Client: What is the target, and where on it are we looking?

Consultant: It is a DUF4288 domain-containing protein from a Nitrosopumilaceae archaeon, and the sequence may be just one domain of it. The site spans strands, part of a helix and nearby loops, with a mix of hydrophobic and charged side chains.

Client: The target sequence is: MKYAVGLLIELRHSTPSKDENLWEYRVVLVEAICEEEAREKAEILGKDYETTYEALKGDFVTWKFIQVDSVSEIEDEGLKDGSELFSRFMSDSTVKSLLTPFDD

The starting binder, a nanobody of 116 residues, is: QVQLVESGGGLVQPGGRLRLSCAASGFTFRIDAGQWYRQSPGTERELVAAIIVPNDKADYGDSVKGRFTISRDNAKTTVYLEMNSLKPEDTATYYCSAPALGKQYWGRGTQVTVSS

Folding the sequences together gives this model.
């Protein structure tokens, strides 16, 4: 079975900063026999995606895997325009934050 | 095989400009960041520009800010360094580096020489 798995990833700076941290919601395909196996594979992928590298002014940047946020089975029969690959409900406050930038 | 290949270096007069390219080949995945380092003889290697590839967030060393611009292509497989108002002190070997999926990759470098 095919699953769309949502990974929550935070970009972290090693030094204190006035700049906001960045977050990434990354959706990847996983093949598994069940949701539990899909989640286990997603945890491994999330850890494998972690990287750390040098940035300017003595800083280091880490792409930190935080959690598997979602696991959704994909119906692979009849994939076409309009086929649902991924769906997520959000709270009103979450959506308002997405629509209204709070730093510039 | 996965590798980074720099191009665009050369000899240019003071005040001139060059565009360096760093192409990723053999990658089956997105690179997370692009970095440009430079090294002159007798000096330590210096990080001069960096970009976070997914959102194009860029930062620069003080010595090049306002003169250099780092960018990437839409496919996120090539990183560029546009160098304007070049000075003799910008003379160095320029190296591209890119972290991806827990590993950091390096190019072989391209020479930039700014001289009359």
């Amino acid at each position: 079975m095919k699953y769309a798995v949502g990974l929550l990833i935070e970009l972290r700076h090693s030094t204190p900063s006035k700049d906001e941290n960045l977050w990434e919601y990354r959706v990847v395909l996983v093949e598994a026999i069940c949701e539990e196996e899909a989640r286990e594979k997603a945890e491994i992928l999330g850890k494998d995606y972690e990287t750390t590298y040098e940035a300017l002014k003595g800083d280091f940047v880490t792409w930190k895997f935080i959690q598997v946020d979602s696991v959704s089975e994909i119906e692979d029969e009849g994939l076409k325009d309009g086929s649902e690959l991924f769906s997520r409900f959000m709270s009103d406050s979450t959506v308002k934050s997405l629509l209204t930038p709070f730093d510039d | 095989q996965v590798q980074l290949v720099e191009s665009g270096g050369g000899l240019v007069q003071p005040g001139g400009r060059l565009r360096l390219s760093c192409a990723a080949s053999g990658f089956t995945f997105r690179i997370d960041a692009g970095q440009w380092y430079r090294q002159s003889p007798g000096t330590e290697r210096e990080l001069v520009a960096a970009i976070i590839v997914p959102n194009d967030k860029a930062d620069y060393g003080d010595s090049v800010k306002g003169r250099f611009t780092i960018s990437r292509d839409n496919a996120k497989t090539t990183v560029y360094l546009e160098m304007n108002s070049l000075k003799p002190e910008d003379t160095a070997t320029y190296y591209c580096s890119a972290p991806a999926l827990g590993k950091q990759y390096w190019g072989r470098g391209t020479q930039v020489t700014v001289s009359s």

How should I read your answers?

Consultant: Every structure and outcome here is a computational prediction, and none comes from an assay. Numbering runs sequentially along each chain, without an antibody scheme. Mutations are always in the binder, and each variant is built on and compared with the incumbent, the best design so far. That is initially the starting nanobody, which has no reliable modelled pose on the target.

Client: What does p.Ala100Leu do in CDR3?

Consultant: It is predicted to bind worse, so the starting design stays. Neither version settles into a dependable pose, which leaves no contacts to explain the difference.

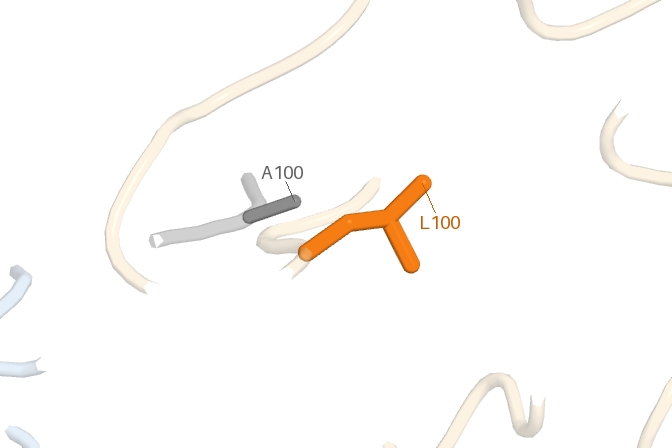
Close-up of p.Ala100Leu, with the old side chain gray and the new one orange; target residues would be blue, but none is close enough to be drawn. Each close-up shows one of several predicted models, with close polar atoms joined by dashes; only those that persist from model to model count as bonds in the text.

Client: And its neighbour, p.Pro99Ile?

Consultant: This variant is predicted to bind far better and becomes the incumbent. A defined pose appears, with binder Ile99 resting against target Tyr53. A branched hydrophobic side chain suits an aromatic ring, and removing proline may also free the CDR3 backbone.

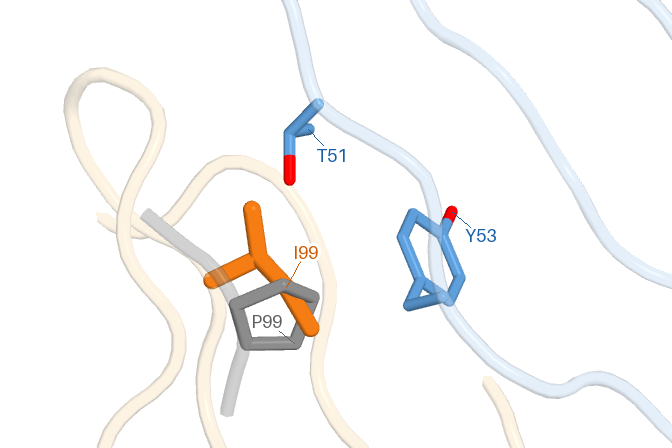
Close-up of p.Pro99Ile with target Thr51 and Tyr53.

Client: What about p.Ala33Tyr in CDR1?

Consultant: It is predicted to bind far worse and is dropped. Binder Ala33 also lies against target Tyr53, and with tyrosine in its place the pose becomes uncertain. I infer that there is room for a methyl group here but not for a ring.

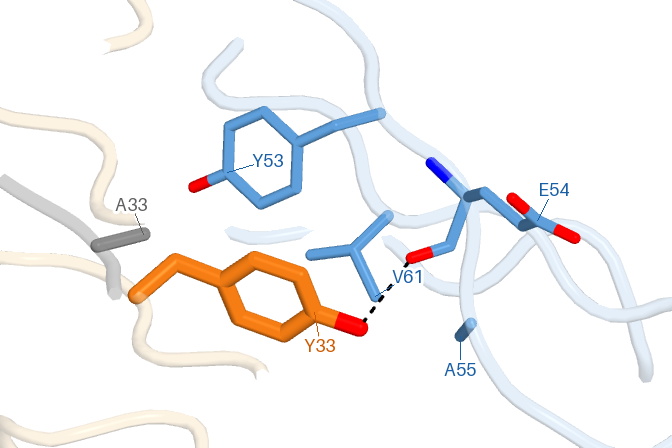
Close-up of p.Ala33Tyr with target Tyr53, Glu54, Ala55 and Val61.

Client: How does p.Asp59Glu in CDR2 fare?

Consultant: It is predicted to bind about as well, and the incumbent stays. Binder Asp59 contacts target Leu56 and forms a salt bridge with target Lys57. The longer glutamate shows neither contact and comes near the like charge of target Asp19. Those changes look unfavorable, so the contacts don't explain the even result.

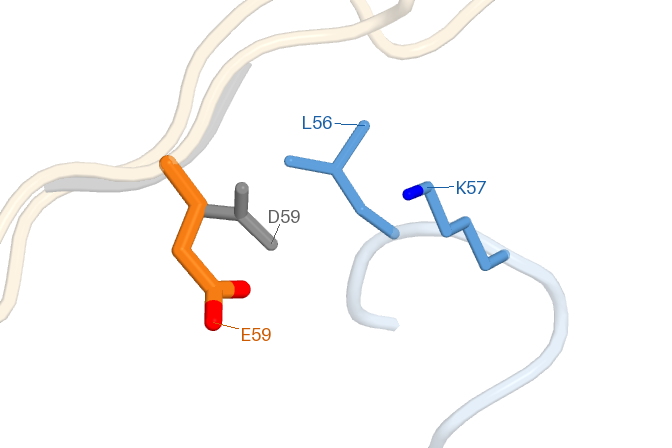
Close-up of p.Asp59Glu with target Leu56 and Lys57.

Client: Take p.Gln35Tyr + p.Ile52Leu, in CDR1 and CDR2.

Consultant: The pair is predicted to bind far worse and is set aside. In the incumbent, binder Gln35 hydrogen-bonds to the backbone of target Glu54, while binder Ile52 nestles against target Leu11 and Trp63. The variant has no trustworthy pose, and this comparison alone cannot say which mutation is responsible.

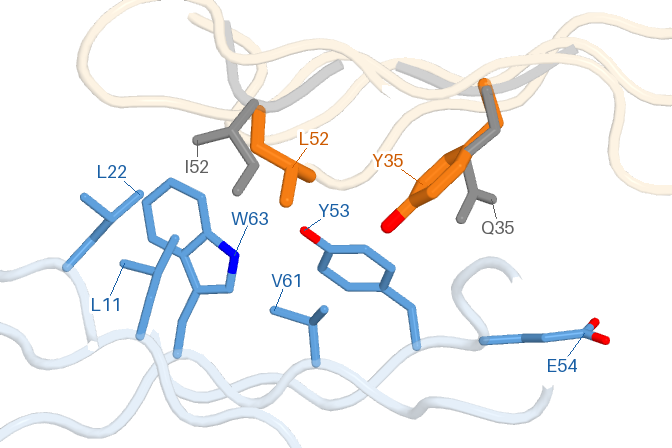
Close-up of p.Gln35Tyr + p.Ile52Leu, laid onto the earlier design's pose, with target Leu11, Leu22, Tyr53, Glu54, Val61 and Trp63.

Client: What happens with p.Gln104Phe in CDR3?

Consultant: That too is predicted to bind far worse, so glutamine stays. Binder Gln104 only grazes target Tyr53, yet phenylalanine leaves the complex without a clear pose. So light a contact hardly explains the loss, though the ring might disturb the loop's shape.

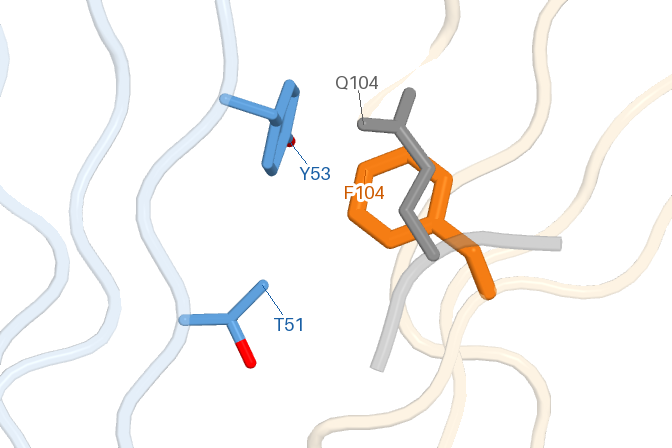
Close-up of p.Gln104Phe with target Thr51 and Tyr53.

Client: And p.Asn55Tyr + p.Asp59Ile, both in CDR2?

Consultant: Together they are predicted to bind far worse, and neither is kept. Binder Asn55 brushes target Leu22, and Asp59 pairs with target Lys57; after the change, no pose is dependable. Isoleucine cannot form that salt bridge, but glutamate loses it at no evident cost. Tyrosine's bulk or isoleucine's nonpolar character could each matter.

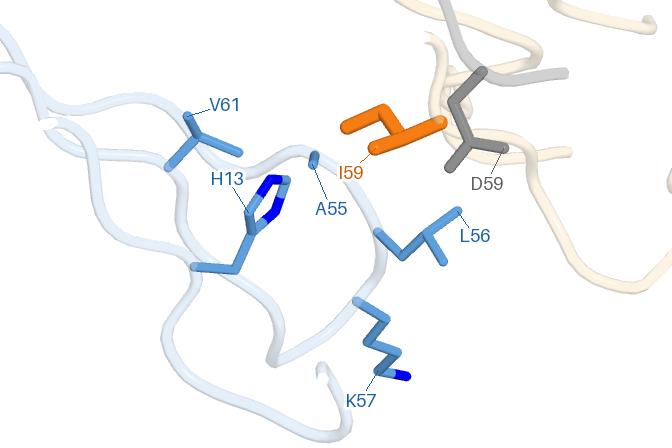
Close-up of p.Asp59Ile with target His13, Ala55, Leu56, Lys57 and Val61.

Client: What does p.Ile99Val do?

Consultant: With valine the nanobody is predicted to bind far worse, so isoleucine remains. The pose that puts binder Ile99 on target Tyr53 is no longer secure. Valine is just one carbon smaller and, like proline, may be too short to cover the ring well.

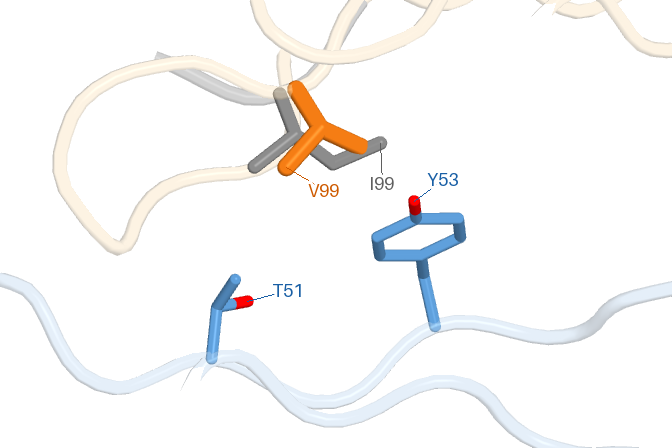
Close-up of p.Ile99Val with target Thr51 and Tyr53.

Client: How about p.Gly102Glu in CDR3?

Consultant: It is predicted to bind far worse, and the incumbent holds. Binder Gly102 skims target Asp48, Tyr49, Glu50 and Thr51, whereas the glutamate variant cannot be placed reliably. A side chain may crowd this stretch, and an acidic one could also be repelled by it.

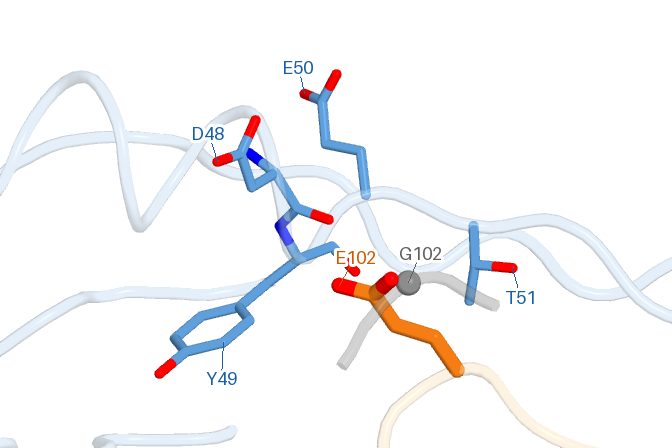
Close-up of p.Gly102Glu with target Asp48, Tyr49, Glu50 and Thr51.

Client: What about p.Ile52Leu by itself?

Consultant: Alone, it is predicted to bind much the same, and isoleucine is retained. Leucine meets the same target residues, Leu11 and Trp63, so this hydrophobic patch seems to accept either isomer. That points to p.Gln35Tyr as the likely problem in the earlier pair, perhaps through bulk or loss of the backbone hydrogen bond.

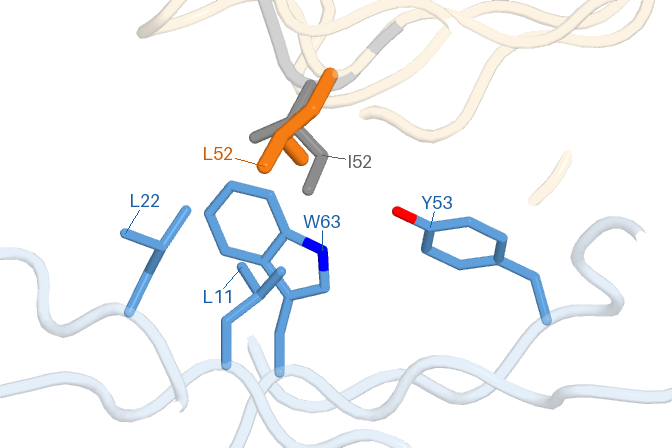
Close-up of p.Ile52Leu with target Leu11, Leu22, Tyr53 and Trp63.

Client: And p.Pro54Leu + p.Gly102Arg, in CDR2 and CDR3?

Consultant: This combination is predicted to bind far worse and is discarded. Binder Pro54 sits against target Trp63, Gly102 lies by the target's Asp48 to Thr51 stretch, and the variant has no convincing pose. Both charges at binder position 102 now appear in weaker variants, which would fit a lack of space, but the proline replacement could equally be responsible here.

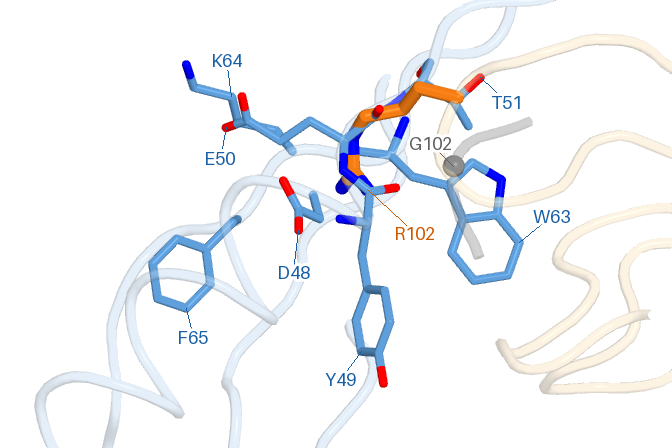
Close-up of p.Gly102Arg, laid onto the earlier design's pose, with target Asp48, Tyr49, Glu50, Thr51, Trp63, Lys64 and Phe65.

Client: What comes of p.Phe29Gly + p.Leu101Trp, in CDR1 and CDR3?

Consultant: The variant is predicted to bind better, and both mutations pass into the new incumbent. Binder Leu101 contacts only target Tyr49. Tryptophan spreads across target Leu7, Arg26, Val28, Leu45, Asp48 and Tyr49, and hydrogen-bonds to the backbone of Leu45. Its broad ring and NH group appear well matched to this pocket between strands and helix.

Binder position 29 makes no lasting contact with either side chain. Nearby, however, binder Arg30 gains contact with target Arg26 and a hydrogen bond to target Tyr49, which binder Asp32 now touches too. Glycine may let CDR1 adjust, so neither mutation can take sole credit.

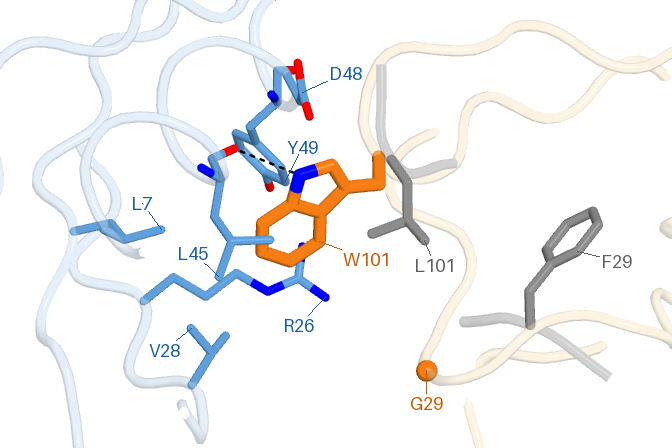
Close-up of p.Phe29Gly + p.Leu101Trp with target Leu7, Arg26, Val28, Leu45, Asp48 and Tyr49.

Client: How does p.Ile52Leu + p.Trp101Arg compare?

Consultant: It is predicted to bind worse and is not adopted. Binder Leu52 keeps target Leu11 and Trp63, but of the tryptophan's partners, Arg101 retains only target Tyr49. The contacts just gained by binder Arg30 and Asp32 also vanish. Since p.Ile52Leu is neutral on the earlier incumbent, losing tryptophan is the likely cause; a flexible, charged side chain seems a poor filler for this largely hydrophobic pocket.

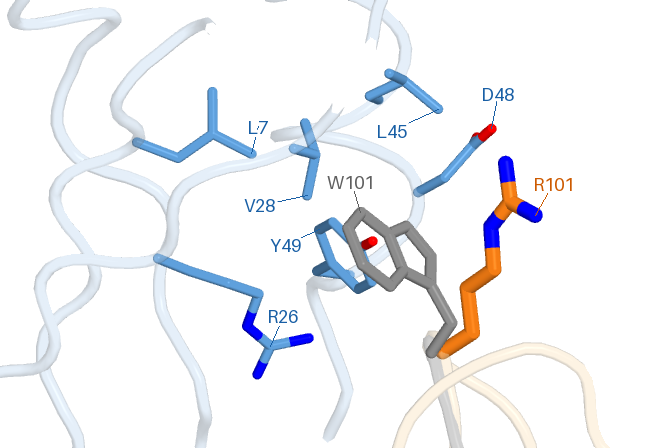
Close-up of p.Trp101Arg with target Leu7, Arg26, Val28, Leu45, Asp48 and Tyr49.

Client: What about p.Asp32Lys in CDR1?

Consultant: The charge reversal is predicted to bind far worse, so aspartate stays. Binder Asp32 forms a salt bridge with target Arg26 and lies against target Tyr49 and Trp63. Lysine keeps Trp63 and pairs with target Glu24 instead, but loses Tyr49 and brings positive charge beside Arg26. Binder Arg30 also loses its own salt bridge with Glu24 and its mixed contact with Arg26, snug but like-charged. A new hydrogen bond from the binder's Gly102 backbone to target Thr51 apparently cannot compensate. I infer that Arg26 favors an acidic partner.

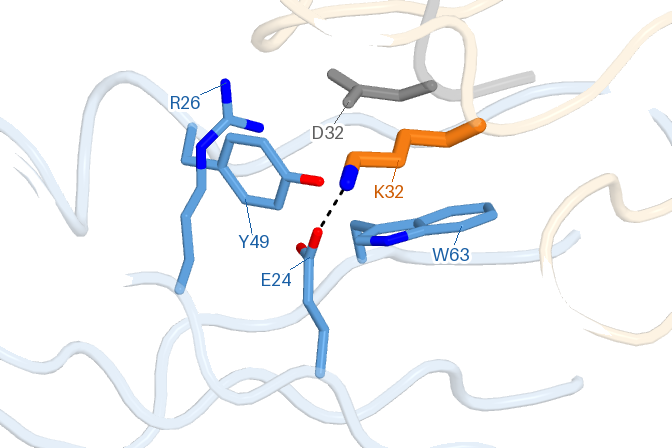
Close-up of p.Asp32Lys with target Glu24, Arg26, Tyr49 and Trp63.

Client: And p.Asn55Ala in CDR2?

Consultant: This one is predicted to bind better and takes over as incumbent. Alanine, like asparagine, makes only glancing contact with target Leu22, while binder Ile99 gains contact with target Thr51. The smaller residue may let the nanobody settle differently, but the local contacts don't explain the gain.

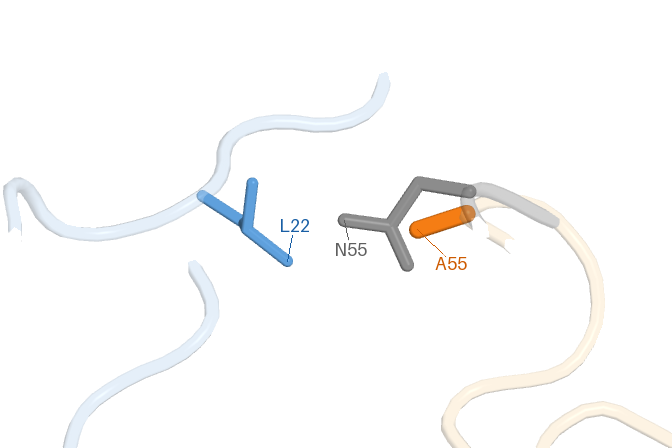
Close-up of p.Asn55Ala with target Leu22.

Client: What does p.Ile99Phe do?

Consultant: It is predicted to bind about equally well, leaving the incumbent in place. Phenylalanine keeps target Tyr53 but loses Thr51, and binder framework residues Tyr37 and Leu47 lose their contacts with target Glu54. The larger ring may offset those losses, consistent with this position needing enough hydrophobic reach.

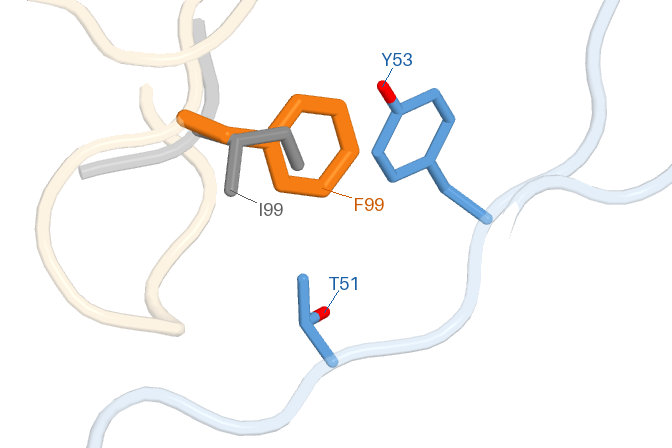
Close-up of p.Ile99Phe with target Thr51 and Tyr53.

Client: Which design is best overall?

Consultant: The one carrying p.Phe29Gly + p.Asn55Ala + p.Pro99Ile + p.Leu101Trp. It is predicted to bind far better than the start, with moderate confidence in the modelled interface.

Its sequence is: QVQLVESGGGLVQPGGRLRLSCAASGFTGRIDAGQWYRQSPGTERELVAAIIVPADKADYGDSVKGRFTISRDNAKTTVYLEMNSLKPEDTATYYCSAIAWGKQYWGRGTQVTVSS

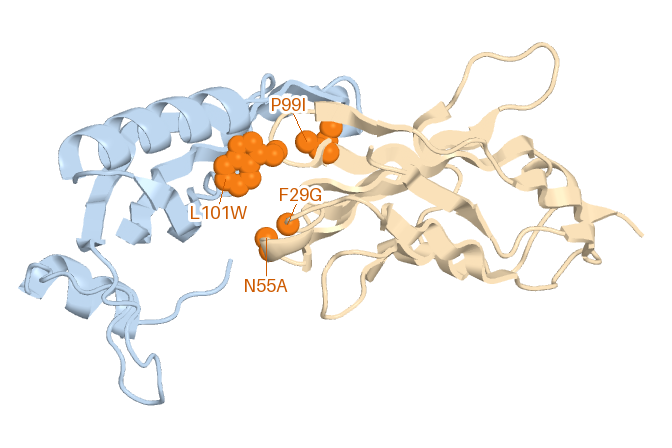
The whole final complex, with the target pale blue, the binder pale orange and side chains that differ from the start as orange spheres.

Client: So what does this target want from a binder?

Consultant: The predictions favor a sizeable hydrophobic residue at binder position 99, isoleucine or phenylalanine, against target Tyr53, with a small alanine at 33 beside the same ring. They favor tryptophan at 101 in the pocket by target Leu45 and Tyr49, and aspartate at 32 facing target Arg26. Binder position 52 takes isoleucine or leucine against target Leu11 and Trp63, and alanine is preferred to asparagine at 55.

Supporting modelled contacts come from binder Pro54 on target Trp63, and from binder Gln35, Tyr37 and Leu47 around target Glu54. Binder Asp59 and the Tyr60 backbone engage target Lys57, although binder Lys65 puts a like charge nearby.

On the binder, the predictions argue against proline or valine at 99, lysine at 32, glutamate at 102, and aromatic rings at 33 and 104. Tyrosine at 35 and arginine at 101 also look unfavorable, though both appear only in paired mutations.